User: The target is a KTSC domain-containing protein: MGRKQKNIIETNKPFSLRVIYAGGGMYEVVFAYQEIKLYQPLSNEQYREYRKLCYLYPVRAKNYLLDFINFEGTPYKRSDFEFLGKDKEPTKEMITLWQEIEKGL
The starting minibinder is: SRERAIEFLEEIKRILEKIRDSGDYQKFLEMPENNPDHMRILSQAISKYPKYYSEFTKLYNKYQEEGSLSEEDKKRMFDIGYEVLEDVLSKLRS

Modelled complex:
Amino acid sequence: MGRKQKNIIETNKPFSLRVIYAGGGMYEVVFAYQEIKLYQPLSNEQYREYRKLCYLYPVRAKNYLLDFINFEGTPYKRSDFEFLGKDKEPTKEMITLWQEIEKGL
Amino acid sequence: SRERAIEFLEEIKRILEKIRDSGDYQKFLEMPENNPDHMRILSQAISKYPKYYSEFTKLYNKYQEEGSLSEEDKKRMFDIGYEVLEDVLSKLRS
């Protein structure tokens, strides 16, 4: 019986992408597909941008991480891989509401 | 308006209190699907608290990668959200 997960993001191919802690306050992305495994350290800026996106824009956040993987020397390219689905966009009303809250902080 | 902002944050608080009263913290992880506008505002608020935000996103990333969290980790995410919400309300009401 397969496990059904609301928060697992569907992909176009059976690849995996993980963010791991690499020590010293640094994070890296690990891409795996078939026999290929690629590591990409994240800059602090890249990691922060990922974290800004990840909860509300999980599809966008994961595809953002894929943009950093260097496929050179493999039979693959960035465009071969995609996290599928759509993130919800905020309404103008919600943007305005947040601006009111932020002024109070 | 400030009054409207407080009312919306109180709506979030009522949702969180129902989750806590039920003891089913998985419902907090389901908020992005069930209450997206409320969760958006709460997440933006959490982002203003760097230590909480760092911990919250690590746990959420773990959930996304592994498909589950321990009950302790679910409750920790909830507690961060609830503490942030109360602090924001306190600031807006002062």
Where do they meet?

Model: Binder helices 1 and 3 cover a largely hydrophobic patch around target Met94, Trp98 and Ile101, while helix 4 lies along target Tyr50 to Tyr55. All structures and outcomes here are predictions, with no affinity measurements behind them. Each trial modifies the best design so far, the incumbent.

User: What does Y63Q do?

Model: Y63Q is expected to bind about as well, so the start remains the incumbent. In helix 4, Tyr63 hydrogen-bonds to target Asn7, whereas glutamine bonds to target Gln5, possibly an even trade.

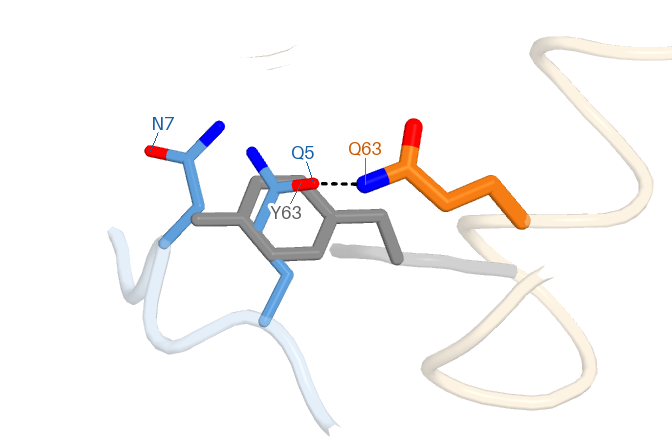
Y63Q beside target Gln5 and Asn7, with the old side chain gray, the new one orange and target residues blue. In every panel, a dashed line is a polar contact in that particular model; the description keeps to bonds found in a majority of the models.

User: And A5L?

Model: A5L is expected to be a weaker binder and is dropped. Ala5 in helix 1 rests against target Glu100. The variant cannot be placed reliably, so crowding by leucine is only a guess.

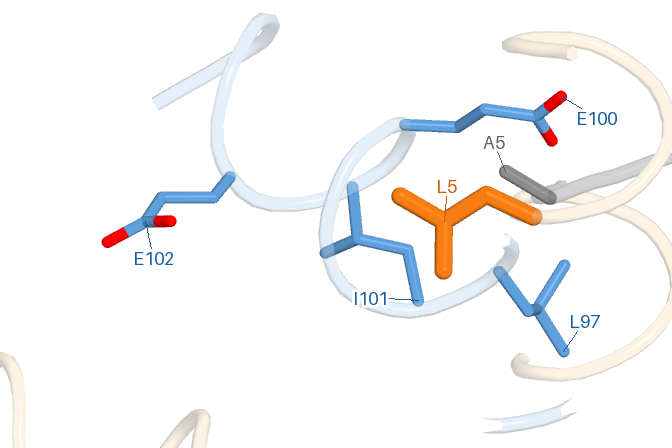
A5L laid onto the earlier design's pose, near target Glu100 and Ile101.

User: What about R40W?

Model: R40W is expected to be a stronger binder and becomes the incumbent. Arg40 in helix 3 touches target Leu56, Tyr57 and Pro90. Tryptophan preserves a hydrogen bond to Tyr57 and the Pro90 contact, and reaches target Met94, Ile95 and Trp98. Its broad ring probably suits this nonpolar pocket better than a charged group does.

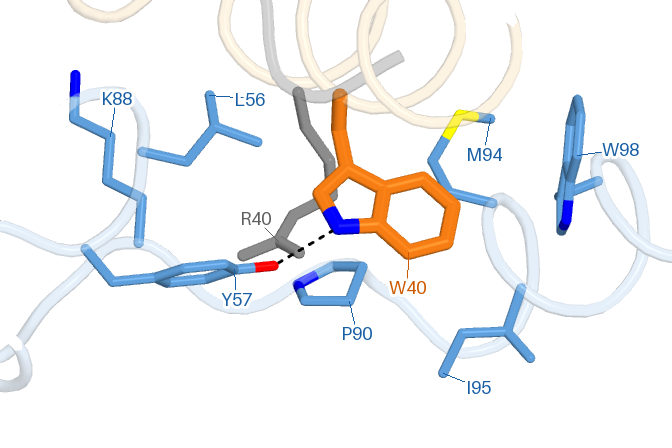
R40W among target Tyr57, Pro90, Met94, Ile95 and Trp98.

User: How does S43V compare?

Model: S43V leaves predicted binding about level and is not kept. Ser43 in helix 3 meets target Leu56; valine also reaches target Tyr55, without evident benefit.

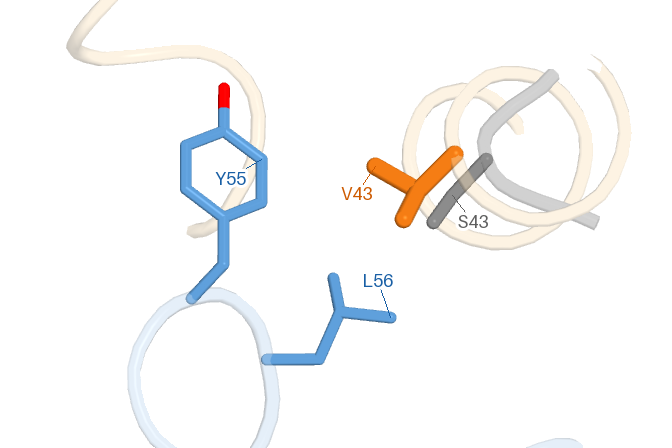
S43V beside target Tyr55 and Leu56.

User: What of P32E, D37M and M39L together?

Model: That trio is expected to give a weaker binder, so the incumbent stays. Pro32 in helix 2 and Met39 in helix 3 both lean on target Tyr55; Glu32 leaves it and Leu39 only grazes it. Met37 touches target Met94, as aspartate does. Looser packing around Tyr55 may be the cost, though no change is isolated.

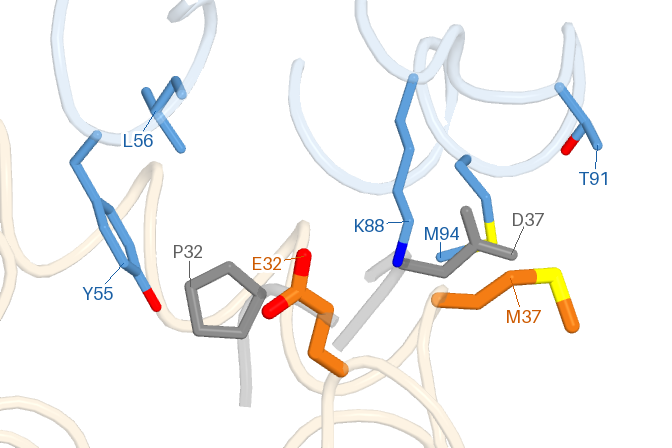
D37M and P32E with target Tyr55, Lys88 and Met94.

User: And K91L?

Model: With K91L, a comparable binder is expected, and the incumbent holds. Either side chain in helix 5 lies against target Leu105, so lysine's carbon chain may already suffice.

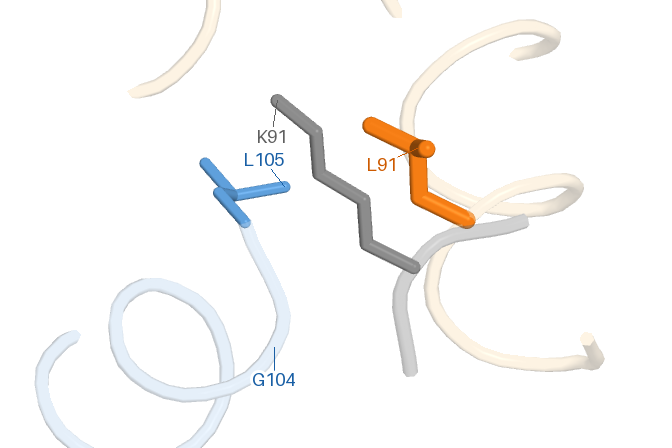
K91L near target Gly104 and Leu105.

User: What happens with E33S, A45G and K91E?

Model: These changes are predicted to make little difference and are set aside. Ser33 loses a backbone hydrogen bond to target Lys88, Gly45 gives up most of alanine's contact with target Trp98, and Glu91 still meets target Leu105. The losses may be minor or offset elsewhere.

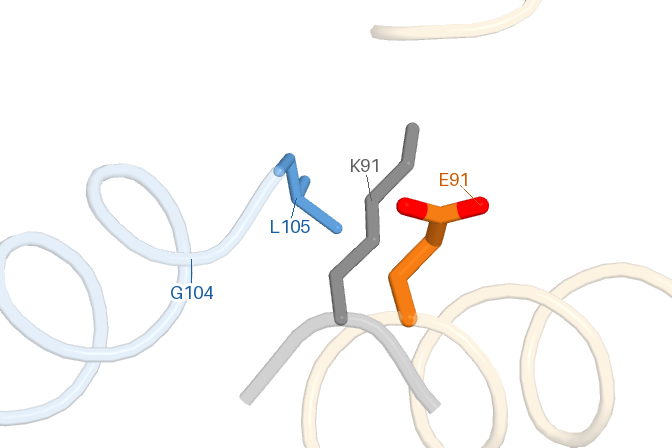
K91E near target Gly104 and Leu105.

User: How about S43V with Y60A?

Model: The pair is expected to make a stronger binder, and both changes carry forward. Val43 stays against target Leu56. In helix 4, Tyr60 contacts target Cys54 and Tyr55, while alanine keeps only Tyr55, which gains a hydrogen bond from the backbone of binder Phe28. Since S43V alone is neutral, Y60A probably matters, alone or with valine, perhaps by letting the surfaces settle closer.

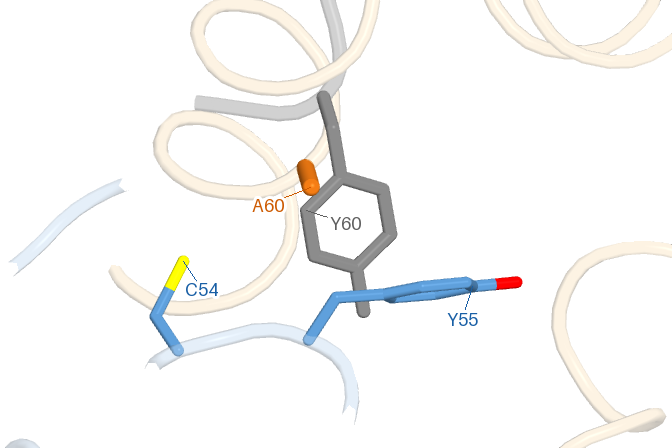
Y60A beside target Cys54 and Tyr55.

User: And A60M with S70Y?

Model: A weaker binder is expected from this pair, so neither is kept. Met60 still touches target Tyr55, and loop position 70 has no lasting target contact either way. Binder Pro32 and Asn61 lose their packing against target Leu56 and Arg51, respectively. Renewed bulk at 60 may shift the fit, but the trial cannot separate the changes.

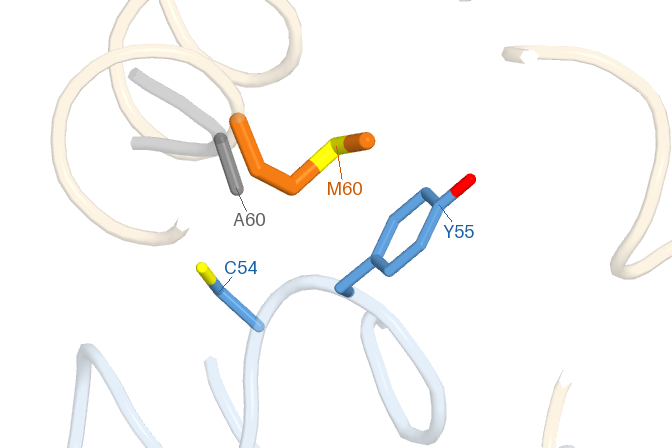
A60M beside target Cys54 and Tyr55.

User: What do Y53M and E65R do?

Model: They are expected to yield a weaker binder and are discarded. In helix 4, Glu65 hydrogen-bonds to target Tyr50 and the Val19 backbone, and forms a salt bridge with target Lys62. Arginine loses these bonds, plausibly because its charge is reversed. Met53 also retains little of tyrosine's contact with target Lys52, so either change could be responsible.

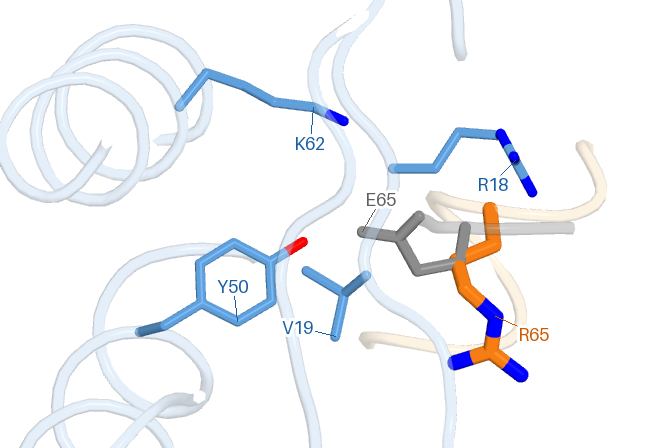
E65R among target Val19, Tyr50 and Lys62.

User: What about P32G, K58E and Q64E?

Model: This variant is expected to be a weaker binder, leaving the incumbent in place. Gly32 loses proline's packing against target Tyr55 and Leu56. Glu58 removes a positive charge near target Arg51 but scarcely reaches it, and Glu64 forms a salt bridge with target Lys6. Lost packing may outweigh the better charge pairing.

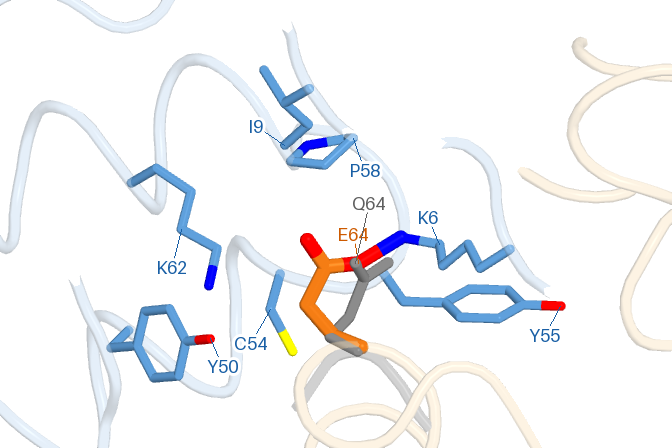
Q64E near target Lys6, Cys54 and Lys62.

User: And Q64E with Y53K?

Model: That combination is also expected to be a weaker binder and is dropped. Glu64 trades glutamine's hydrogen bond to target Lys6 for a salt bridge with target Lys62. Lys53 loses tyrosine's contact with target Lys52, whose like charge may repel it.

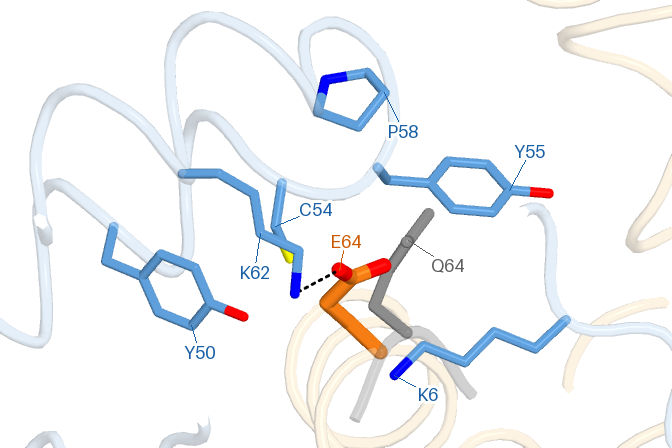
Q64E with target Lys6, Cys54 and Lys62.

User: What does Y53L do alone?

Model: Y53L is expected to give a weaker binder, so tyrosine stays. Leucine fails to hold the contact with target Lys52. The aromatic ring probably offers lysine a surface that leucine cannot, a reading that also fits the methionine and lysine variants.

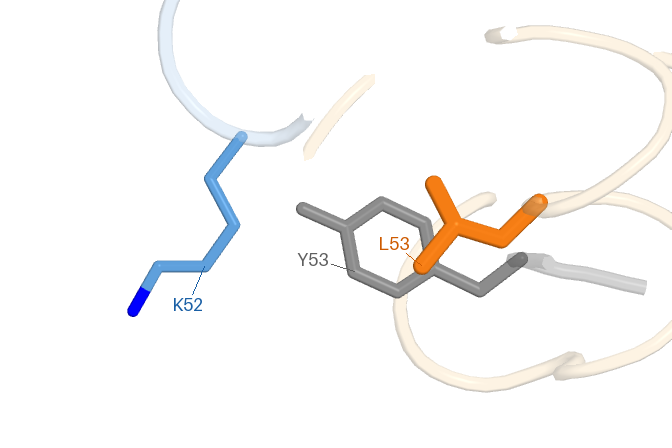
Y53L beside target Lys52.

User: And F8L?

Model: F8L is predicted to bind much like the incumbent and is not adopted. Both side chains in helix 1 nestle against target Met94 and Leu97, suggesting that a hydrophobic group serves here without a ring.

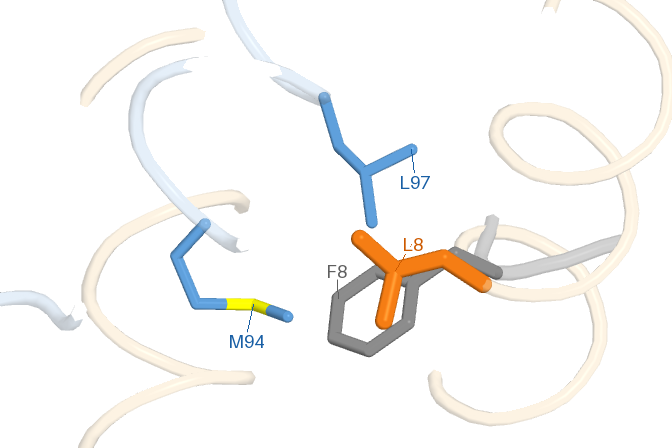
F8L beside target Met94 and Leu97.

User: How do Q26E, N61A and Y63L fare?

Model: Together they are expected to make a far stronger binder, the new incumbent. Glu26 in helix 2 rests against target Lys4, which glutamine only brushes. Ala61 keeps target Arg51 but sheds asparagine's hydrogen bond to target Tyr47 and its contacts with Tyr50 and Cys54. Leu63 loses a faint contact with target Lys6. Meanwhile, binder Gln64 gains packing against target Pro58 and Lys62, and a hydrogen bond to the Pro58 backbone. Helix 4 may seat better, but no single change can take the credit.

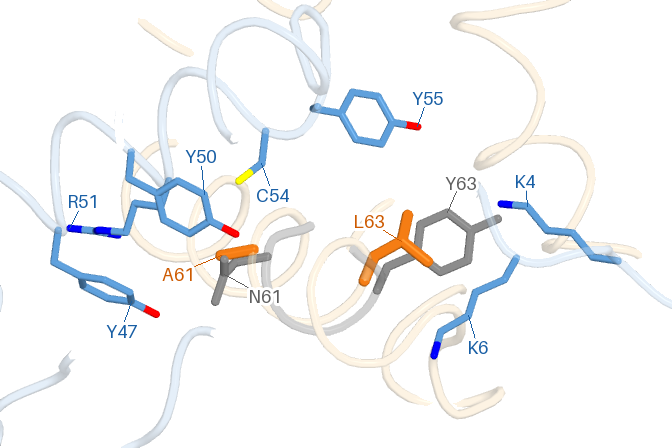
N61A and Y63L near target Lys6, Tyr47, Tyr50 and Arg51.

User: What about P36Q, A60I and A61V?

Model: A far weaker binder is expected from these, and none is kept. Gln36 in helix 3 adds a hydrogen bond to the target Glu89 backbone, Ile60 adds target Cys54, and Val61 adds target Tyr50. However, binder Gln64 loses its hold on target Pro58. Neighboring beta-branched residues, which helices accommodate poorly, may disturb helix 4.

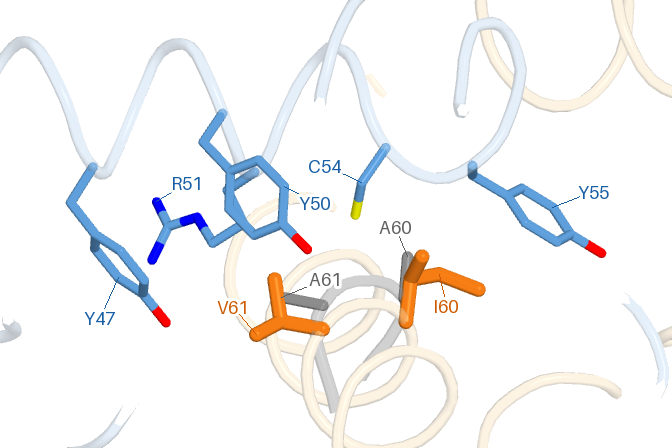
A61V and A60I near target Tyr50, Arg51, Cys54 and Tyr55.

User: And A61Y?

Model: A61Y is expected to be an equivalent binder, so alanine stays. Tyrosine extends beyond target Arg51 to Val19, Tyr27, Tyr47 and Tyr50. A large side chain evidently fits, and the contacts do not explain why it brings no gain.

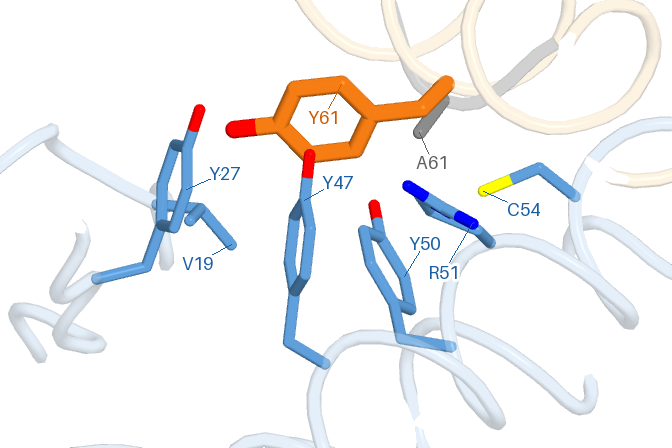
A61Y among target Val19, Tyr27, Tyr47, Tyr50 and Arg51.

User: Which design ranks best overall?

Model: The one carrying Q26E, R40W, S43V, Y60A, N61A and Y63L, which is expected to be a far stronger binder than the start: SRERAIEFLEEIKRILEKIRDSGDYEKFLEMPENNPDHMWILVQAISKYPKYYSEFTKLAAKLQEEGSLSEEDKKRMFDIGYEVLEDVLSKLRS

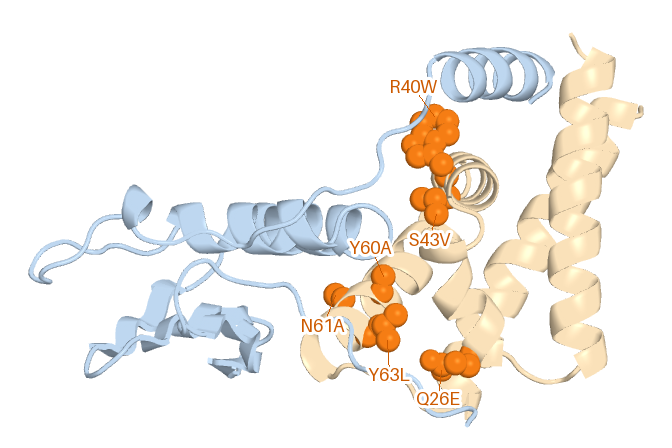
The final complex, target pale blue and binder pale orange, with side chains that differ from the start as orange spheres.

User: What does this target want from a binder?

Model: The predictions favor tryptophan at binder position 40, in the pocket lined by target Pro90, Met94, Ile95 and Trp98, and tyrosine at 53, against target Lys52. Around target Tyr55, they lean toward a small residue at binder position 60, with Pro32 and Met39 retained. Binder Gln64 and Glu65 supply polar anchors, while Glu26, Ala61 and Leu63 are favored as a set. Positions 8 and 91 accept leucine, and 61 accepts tyrosine.

They disfavor leucine at binder positions 5 and 53. Less certainly, since these changes come in groups, they argue against bulk at 60, paired beta-branched residues at 60 and 61, and a positive charge at 65. Added contacts or salt bridges do not guarantee stronger predicted binding, especially when existing packing is lost.